# Minibinder design against a Streptomyces acyl-CoA thioesterase

Target, acyl-CoA thioesterase from Streptomyces: MEHVDTDASGVVHFSRYASWLETAVLENLDRLGAGLGALARANLELAVVELRMHYHAPVRFLDRVRVTARVERVGPARVQVSGEISREDPDDATRCATGSLLLGAVDLRTGAPSLLPENVRTTLKECSVRAQR

Starting binder: MNYDKPVRLKIVAKKLPNGFIIVEKIEDEDGNEVIVAKIYLLPTENLPARPVEFTVPLGVDPFEIAREHLRRFFGVEVEEFVQ

In silico complex, binder last:
Amino acid sequence: MEHVDTDASGVVHFSRYASWLETAVLENLDRLGAGLGALARANLELAVVELRMHYHAPVRFLDRVRVTARVERVGPARVQVSGEISREDPDDATRCATGSLLLGAVDLRTGAPSLLPENVRTTLKECSVRAQR
Amino acid sequence: MNYDKPVRLKIVAKKLPNGFIIVEKIEDEDGNEVIVAKIYLLPTENLPARPVEFTVPLGVDPFEIAREHLRRFFGVEVEEFVQ
């Protein structure tokens, strides 16, 4: 967690929570051999095309968080991810954010939309991801 | 976090270099007042115009959150939102 991603009180900027959902998906793809390396070899990356987030409560620098991300729909060029971020408090967990991202494959050099490689697309269709930090 | 001072519905629209942002206060389904921000980016050759939407609790500056979303996900640097 980078210092630039927190305010003066040590609270993580809310936009970072949305990126945690994307990261959880990419890490699961990496475990299955269809992640960032496979995308990069095809000269592709995933860009955020659409974002809808509901931020409820802050996460601080040392909080323990749980990220649950799910692939909701996989198209030829885009994938919709939903999920939530929770932090563990001494007594119970607090839901800090919920939301969804629409991710699109784009060419690394031009930024133009592209199709997902078939192995990546197939792997995404079977993904459901949960991660803790 | 302090939400004990309710504020009635208010809509603020501001320009940015490649679109605009609309911010309003609404009640969520649980009766809590929240701030909804919608950012409309002008279409580019490669991307359609799509809203970026988020809600935050009262007391959170929606423009600072919007600036960070634009920087992080869209590569857009906004120094100041203008009318």

All structures and binding outcomes here were computed, and none was checked by experiment.

## The edge strand and its surroundings

Round 1 made the binder changes Val36Leu + Val52Ile. Val36, in the third strand, lay off the interface, while Val52, in the fourth, grazed the target's Leu51. Once both were introduced, the predicted interaction strengthened, and this design became the incumbent. Leu36 stayed clear of the target, but Ile52 rested against Leu51. Its extra carbon probably improved the hydrophobic fit, though neither change was tested alone.

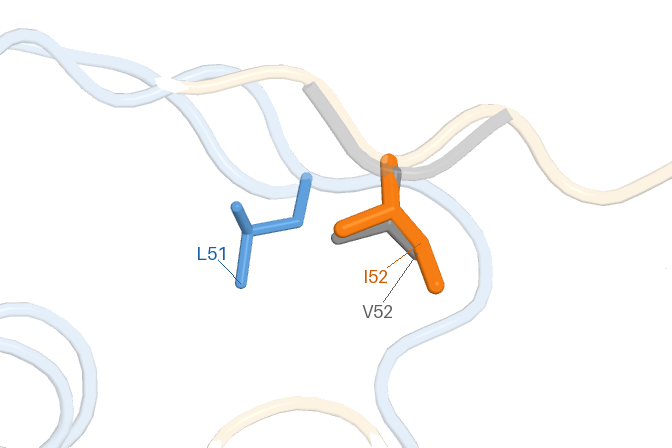
Val52Ile beside the target's Leu51, with the old side chain gray, the new one orange and target residues blue. Dashes in these pictures mark polar contacts in a single prediction; the discussion ignores those that don't recur across predictions.

Round 2 tried Leu47Ile + Glu68Ile. Leu47, in a binder loop, brushed the target's Pro113. Glu68, on the binder's helix, lay against the target's His13 and Ser15, near the similarly charged Asp5. The pair came out behind the incumbent in the prediction, and no reliable pose emerged. Removing a possible repulsion was evidently not enough, perhaps because isoleucine suited those polar neighbors poorly.

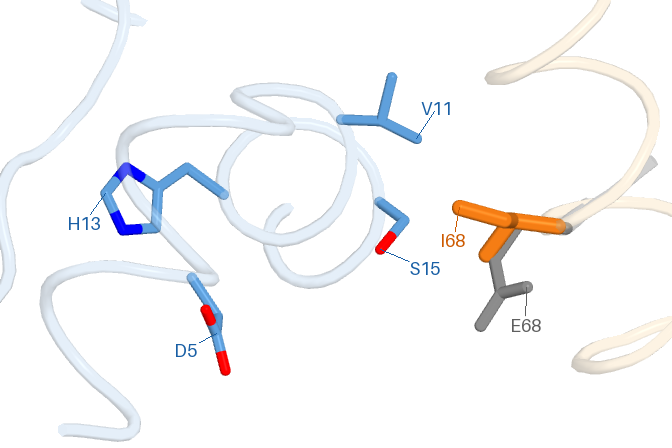
Glu68Ile with the target's Asp5, Val11, His13 and Ser15.

Round 3 examined Thr55Lys. The binder's Thr55 paired its backbone with the target's Met53 and Tyr55, joining strand to strand, and hydrogen-bonded to the target's His54. Predicted binding was greatly diminished, and the binder could not be placed with confidence. Threonine's short, branched side chain favors an extended backbone, and a flexible lysine probably sacrificed both that preference and the bond to His54.

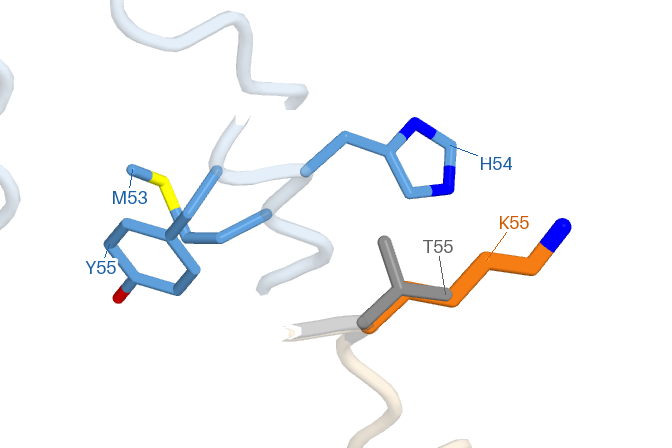
Thr55Lys with the target's Met53, His54 and Tyr55.

Round 4 combined Ile52Val + Phe54Gln. The binder's Ile52 covered the target's Leu51, and Phe54 leaned on the target's Met53 and Tyr55. This amounted to a large predicted loss, with no dependable pose. Valine had allowed docking in the starting design, so suspicion fell mainly on placing a polar glutamine against a hydrophobic patch.

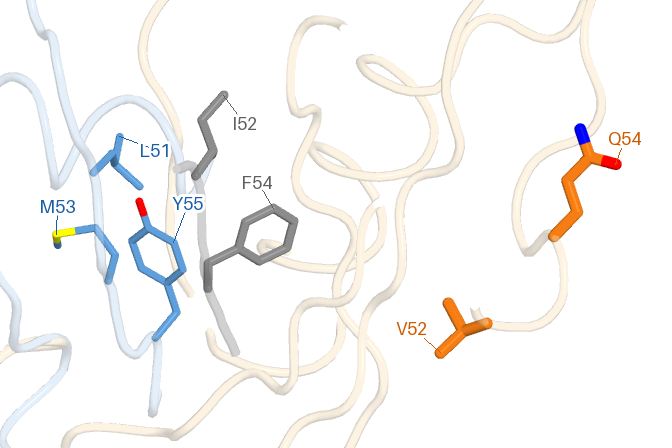
Ile52Val + Phe54Gln, overlaid on the earlier pose, with the target's Leu51, Met53 and Tyr55.

Round 5 brought Pro48Gly + Ile52Ser. The binder's loop residue Pro48 skimmed the target's Arg78, while Ile52 met the target's Leu51. With these in place, the modeled interaction weakened sharply and the pose became uncertain. Serine offered little nonpolar surface, and glycine may have loosened the approach to the strand.

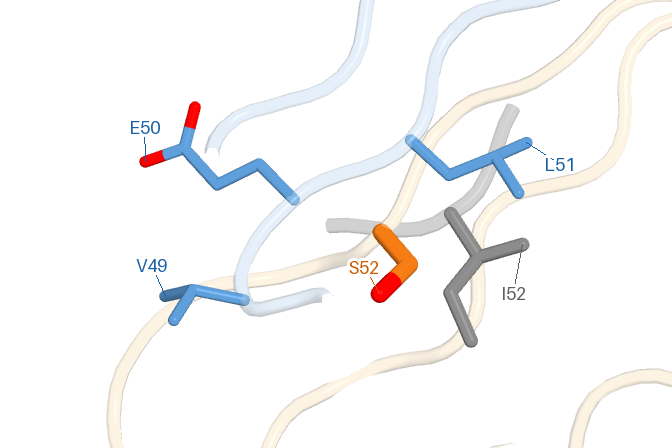
Ile52Ser, overlaid on the earlier pose, with the target's Val49, Glu50 and Leu51.

## The loops and strand pairing

Round 6 tested Tyr40Phe + Gly59Asn, in the binder's third strand and the loop before its helix. Neither original residue kept contact with the target. The variant was predicted to come out ahead and became the incumbent. The new residues also stayed off the interface, although the binder's Glu68 gained a hydrogen bond to the target's His13. Any benefit was probably indirect, and the contacts did not reveal its source.

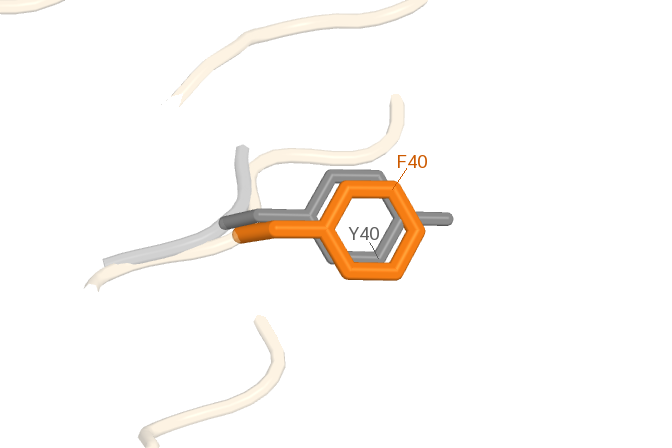
Tyr40Phe, with no target residue near enough to be drawn.

Round 7 examined Leu47Arg + Val56Leu. The binder's Leu47 lightly touched the target's Pro113, and Val56 sat against the target's Phe14 and Tyr55. Predicted binding was essentially unaffected, so the incumbent stayed. Arg47 made no lasting contact, while Leu56 met both aromatic rings, suggesting that either aliphatic side chain could serve there.

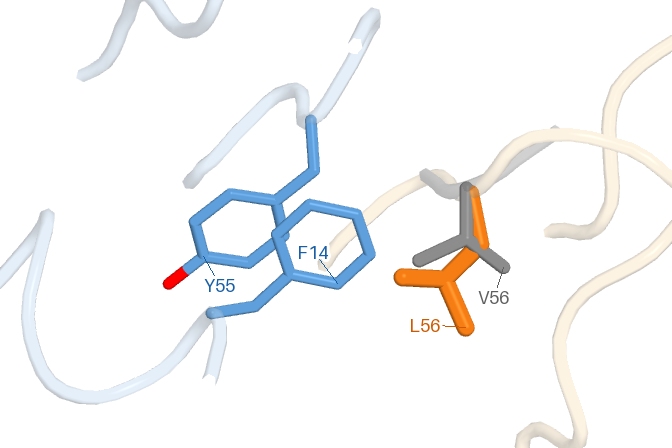
Val56Leu with the target's Phe14 and Tyr55.

Round 8 made the single change Pro51Tyr. The binder's Pro51 lay against the target's Glu50 and formed a backbone hydrogen bond with the target's Leu51. The change counted as a predicted gain and was carried forward. Tyr51 kept those contacts, added a backbone bond to the target's Val49 and reached the target's Arg52. Proline lacks an amide hydrogen, so replacing it probably let the strand pairing extend. Contacts along the binder's helix also shifted, with Glu68 and Arg72 losing their hydrogen bonds to the target's His13 and Ser15, respectively.

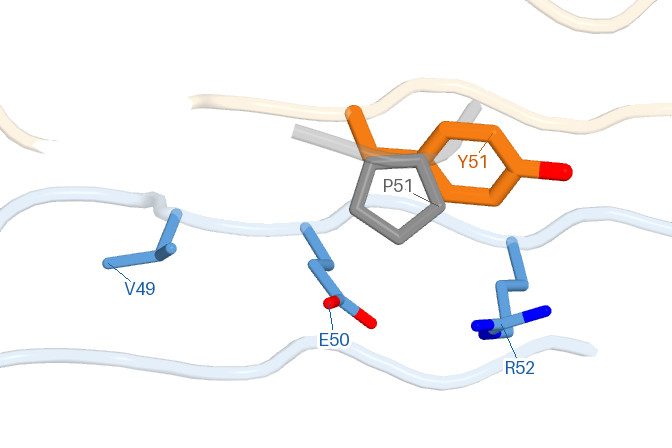
Pro51Tyr with the target's Val49, Glu50 and Arg52.

Round 9 introduced Ala49Lys + Glu64Met. The binder's Ala49, in the loop, grazed the target's Val49, and Glu64, on the helix, grazed the target's His13. The predicted interaction persisted about unaltered, and the incumbent was retained. Lys49 remained a glancing contact and Met64 did not engage the target, as might be expected of peripheral positions.

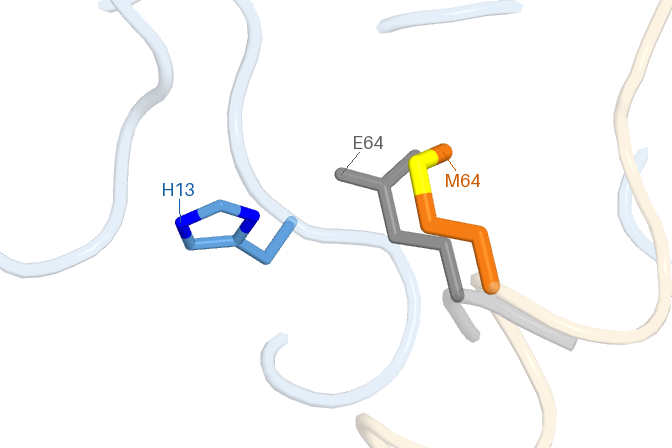
Glu64Met near the target's His13.

Round 10 tried Ala49Val + Phe74Glu. The binder's Ala49 had only its slight contact with the target's Val49, whereas the helix residue Phe74 rested on the target's Val48. The variant was predicted to fall behind the incumbent, and the pose shifted. The binder's Val49 now lay against Val48 and formed a backbone bond with it, but Glu74 lost touch with the target, and the binder's Phe73 left the target's Ala18. The new pairing apparently failed to make up for the lost hydrophobic cover.

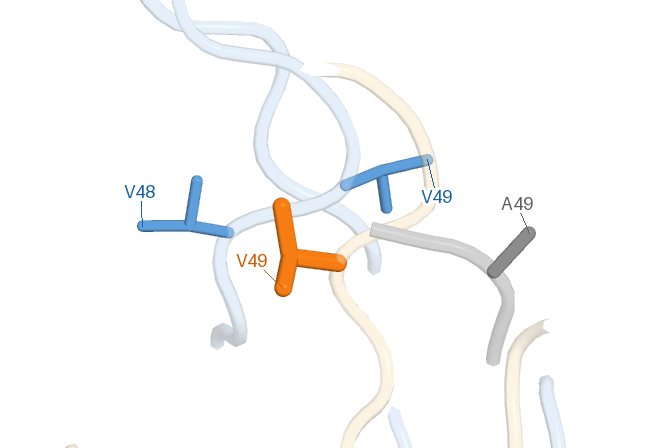
Ala49Val with the target's Val48 and Val49, the old binder overlaid on the new pose.

Round 11 examined Pro57Glu. The binder's Pro57, just beyond the pairing strand, sat against the target's Phe14. Predicted binding was severely diminished, leaving no trustworthy pose. That contact had vanished harmlessly in round 9, so the likelier causes were the loss of proline's rigidity or the arrival of a charge beside an aromatic patch.

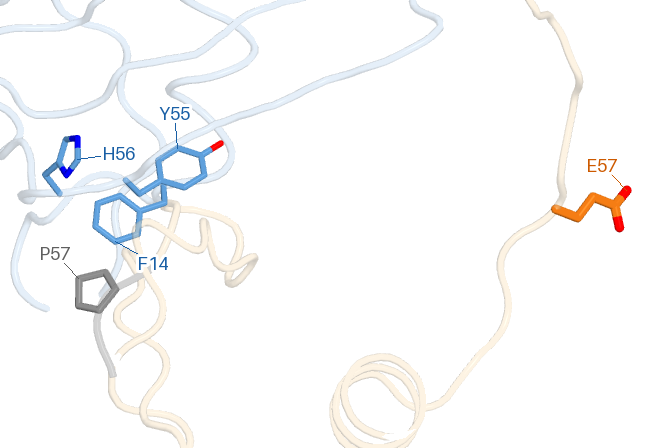
Pro57Glu, overlaid on the earlier pose, with the target's Phe14, Tyr55 and His56.

## The helix face and the strand beside it

Round 12 combined Glu64Phe + His69Val on the binder's helix. Glu64 brushed the target's His13, while His69 touched the target's Ser15 and Leu51 and hydrogen-bonded to its Tyr55. By the prediction this was a non-event, and the incumbent stood. Phe64 made no regular contact, and Val69 only just reached Leu51. Strand contacts rearranged, with the binder's Glu53 replacing Thr55 as the hydrogen-bond partner of the target's His54. Despite its many contacts, His69 appeared dispensable in this pairing.

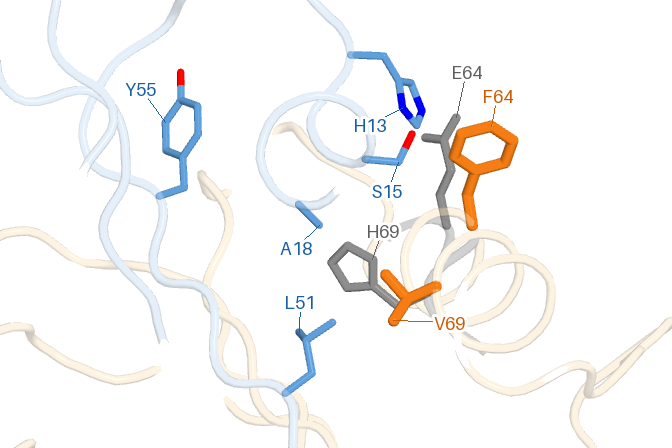
Glu64Phe + His69Val with the target's His13, Ser15, Ala18, Leu51 and Tyr55.

Round 13 made Pro48Ser + Glu53Arg. The binder's Pro48 skimmed the target's Arg78 and Pro113. Glu53 paired its backbone with the target's Leu51 and Met53 and formed a salt bridge with the target's Arg52. Once these changes were introduced, the predicted interaction weakened drastically and no clear pose remained. Setting arginine against arginine probably turned attraction into repulsion, though losing the proline may have contributed.

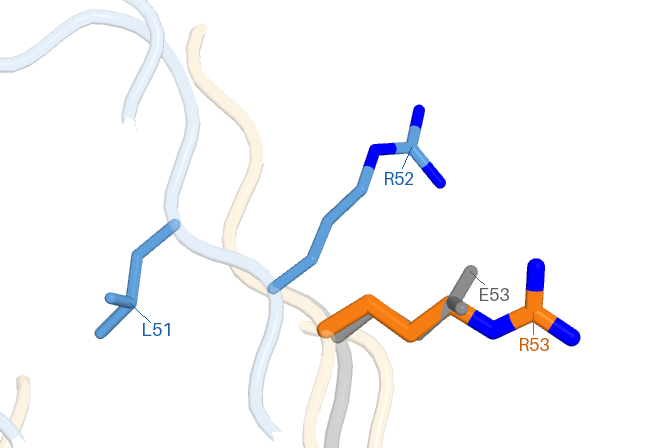
Glu53Arg, overlaid on the earlier pose, with the target's Leu51 and Arg52.

Round 14 tested Glu53Trp + Phe74Leu. The binder's Glu53 held the salt bridge to the target's Arg52, and Phe74 covered the target's Val48. The pair came out far behind the incumbent in the prediction. Trp53 preserved the backbone bonds and lay against Arg52, but the salt bridge was gone and the binder's Tyr51 lost its contact with that arginine. Leu74 scarcely reached Val48. Backbone pairing thus seemed insufficient without the matching charge, the larger ring at position 74, or both.

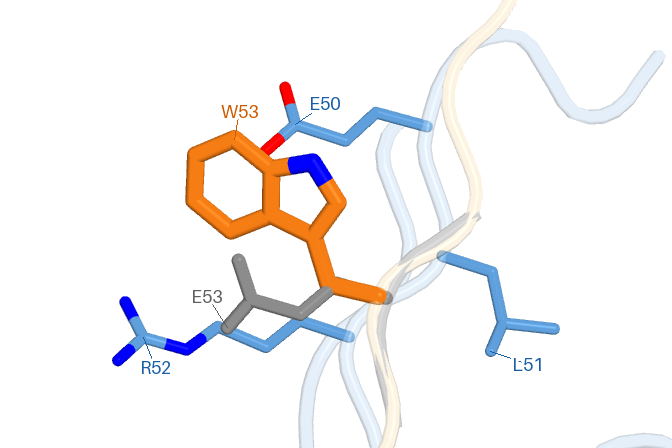
Glu53Trp with the target's Glu50, Leu51 and Arg52.

## The approach loop and central contacts

Round 15 examined Pro43Glu + Leu47Lys in the binder loop leading to the pairing strand. Pro43 was away from the target, and Leu47 grazed the target's Gly111. Predicted binding was enhanced, and the variant became the incumbent. Neither new residue held a target contact, but the binder's Pro48 settled onto the target's Pro113, and Arg72 regained its hydrogen bond to the target's Ser15. A few other contacts faded. Charged residues may have suited this exposed loop, although Arg47 had brought no gain in round 7, and the cause remained unclear.

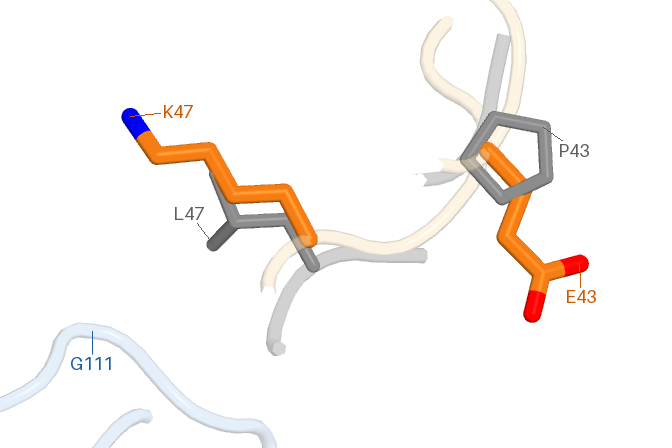
Pro43Glu + Leu47Lys, with the target's Gly111.

Round 16 tried Pro57Thr + Phe73Arg. The binder's Pro57 now only brushed the target's Tyr55 and His56, while Phe73 nestled among the target's Ala18, Ser19, Val48 and Leu51. The result was a heavy predicted loss, without a credible pose. Burying a charge in that largely nonpolar site was probably costly, but round 11 had shown that replacing Pro57 could be damaging by itself.

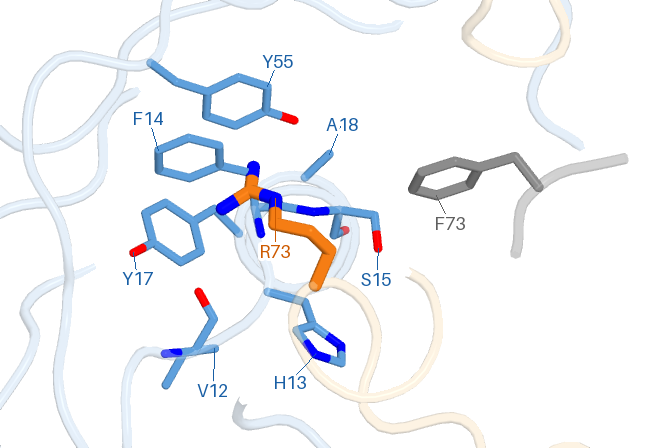
Phe73Arg, overlaid on the earlier pose, with target residues including Phe14, Ser15, Ala18 and Tyr55.

Round 17 combined Glu53Leu + Thr55Val. Both binder residues paired with the target's strand, Glu53 also forming its salt bridge to the target's Arg52 and Thr55 its hydrogen bond to the target's His54. With both replaced, the predicted interaction weakened greatly and the pose could not be resolved. Valine kept threonine's shape but lacked its hydroxyl, and leucine had no charge, so this face of the strand probably needed polar partners.

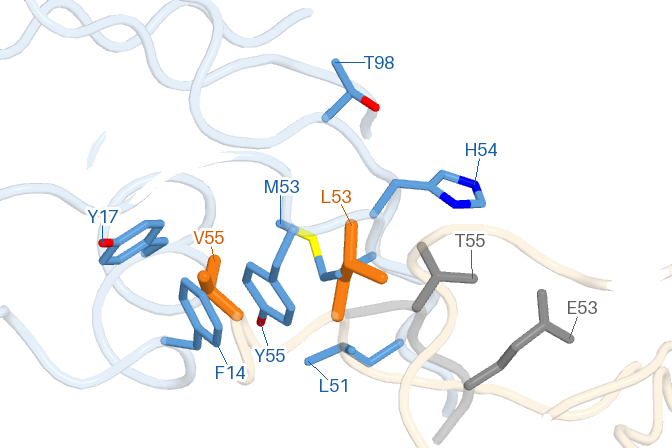
Glu53Leu + Thr55Val, overlaid on the earlier pose, with target residues including Leu51, Met53, His54 and Tyr55.

## The complex as a whole

The best design was the round 15 incumbent, carrying Val36Leu + Tyr40Phe + Pro43Glu + Leu47Lys + Pro51Tyr + Val52Ile + Gly59Asn. It was predicted to bind far better than the starting design, with a confidently modeled interface.

Final binder: MNYDKPVRLKIVAKKLPNGFIIVEKIEDEDGNEVILAKIFLLETENKPARYIEFTVPLNVDPFEIAREHLRRFFGVEVEEFVQ

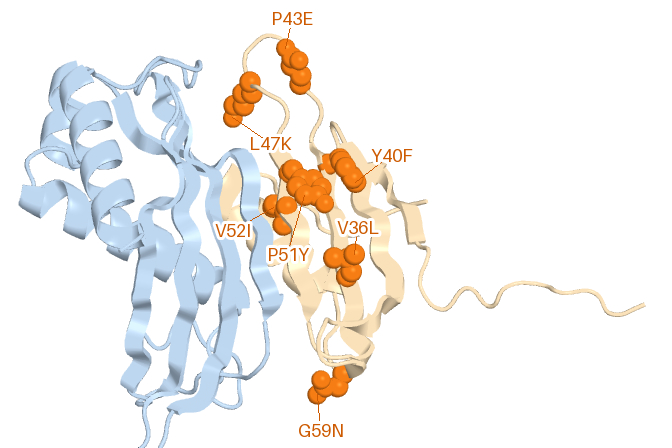
The final complex, with the target pale blue, the binder pale orange and side chains that differ from the start as orange spheres.

The predictions favored a binder strand paired with the target from Val49 to Tyr55, extended by tyrosine in place of proline at binder position 51. On one face, they favored an acid at 53 for the target's Arg52 and threonine at 55 for its His54. On the other, they favored hydrophobic side chains: isoleucine at 52, phenylalanine at 54, and valine or leucine at 56, covering the target's Leu51, Met53, Tyr55 and Phe14.

Beside the strand, the favored designs kept the binder's Phe73 and Phe74 over the target's Val48 region. The binder's Val60 and Ile65 met the target's Phe14, and Arg72 formed a salt bridge with its Asp5, though those positions were never varied. Binder positions 64 and 69 appeared more forgiving.

The predictions argued against replacing the binder's Pro57 or Thr55, removing the negative charge at 53, or putting polar side chains at 52, 54, 73 or 74, and they gave reason to keep Pro48 and Glu68. Only the warnings for positions 55 and 57 rested on single changes; the others were inferred from pairs.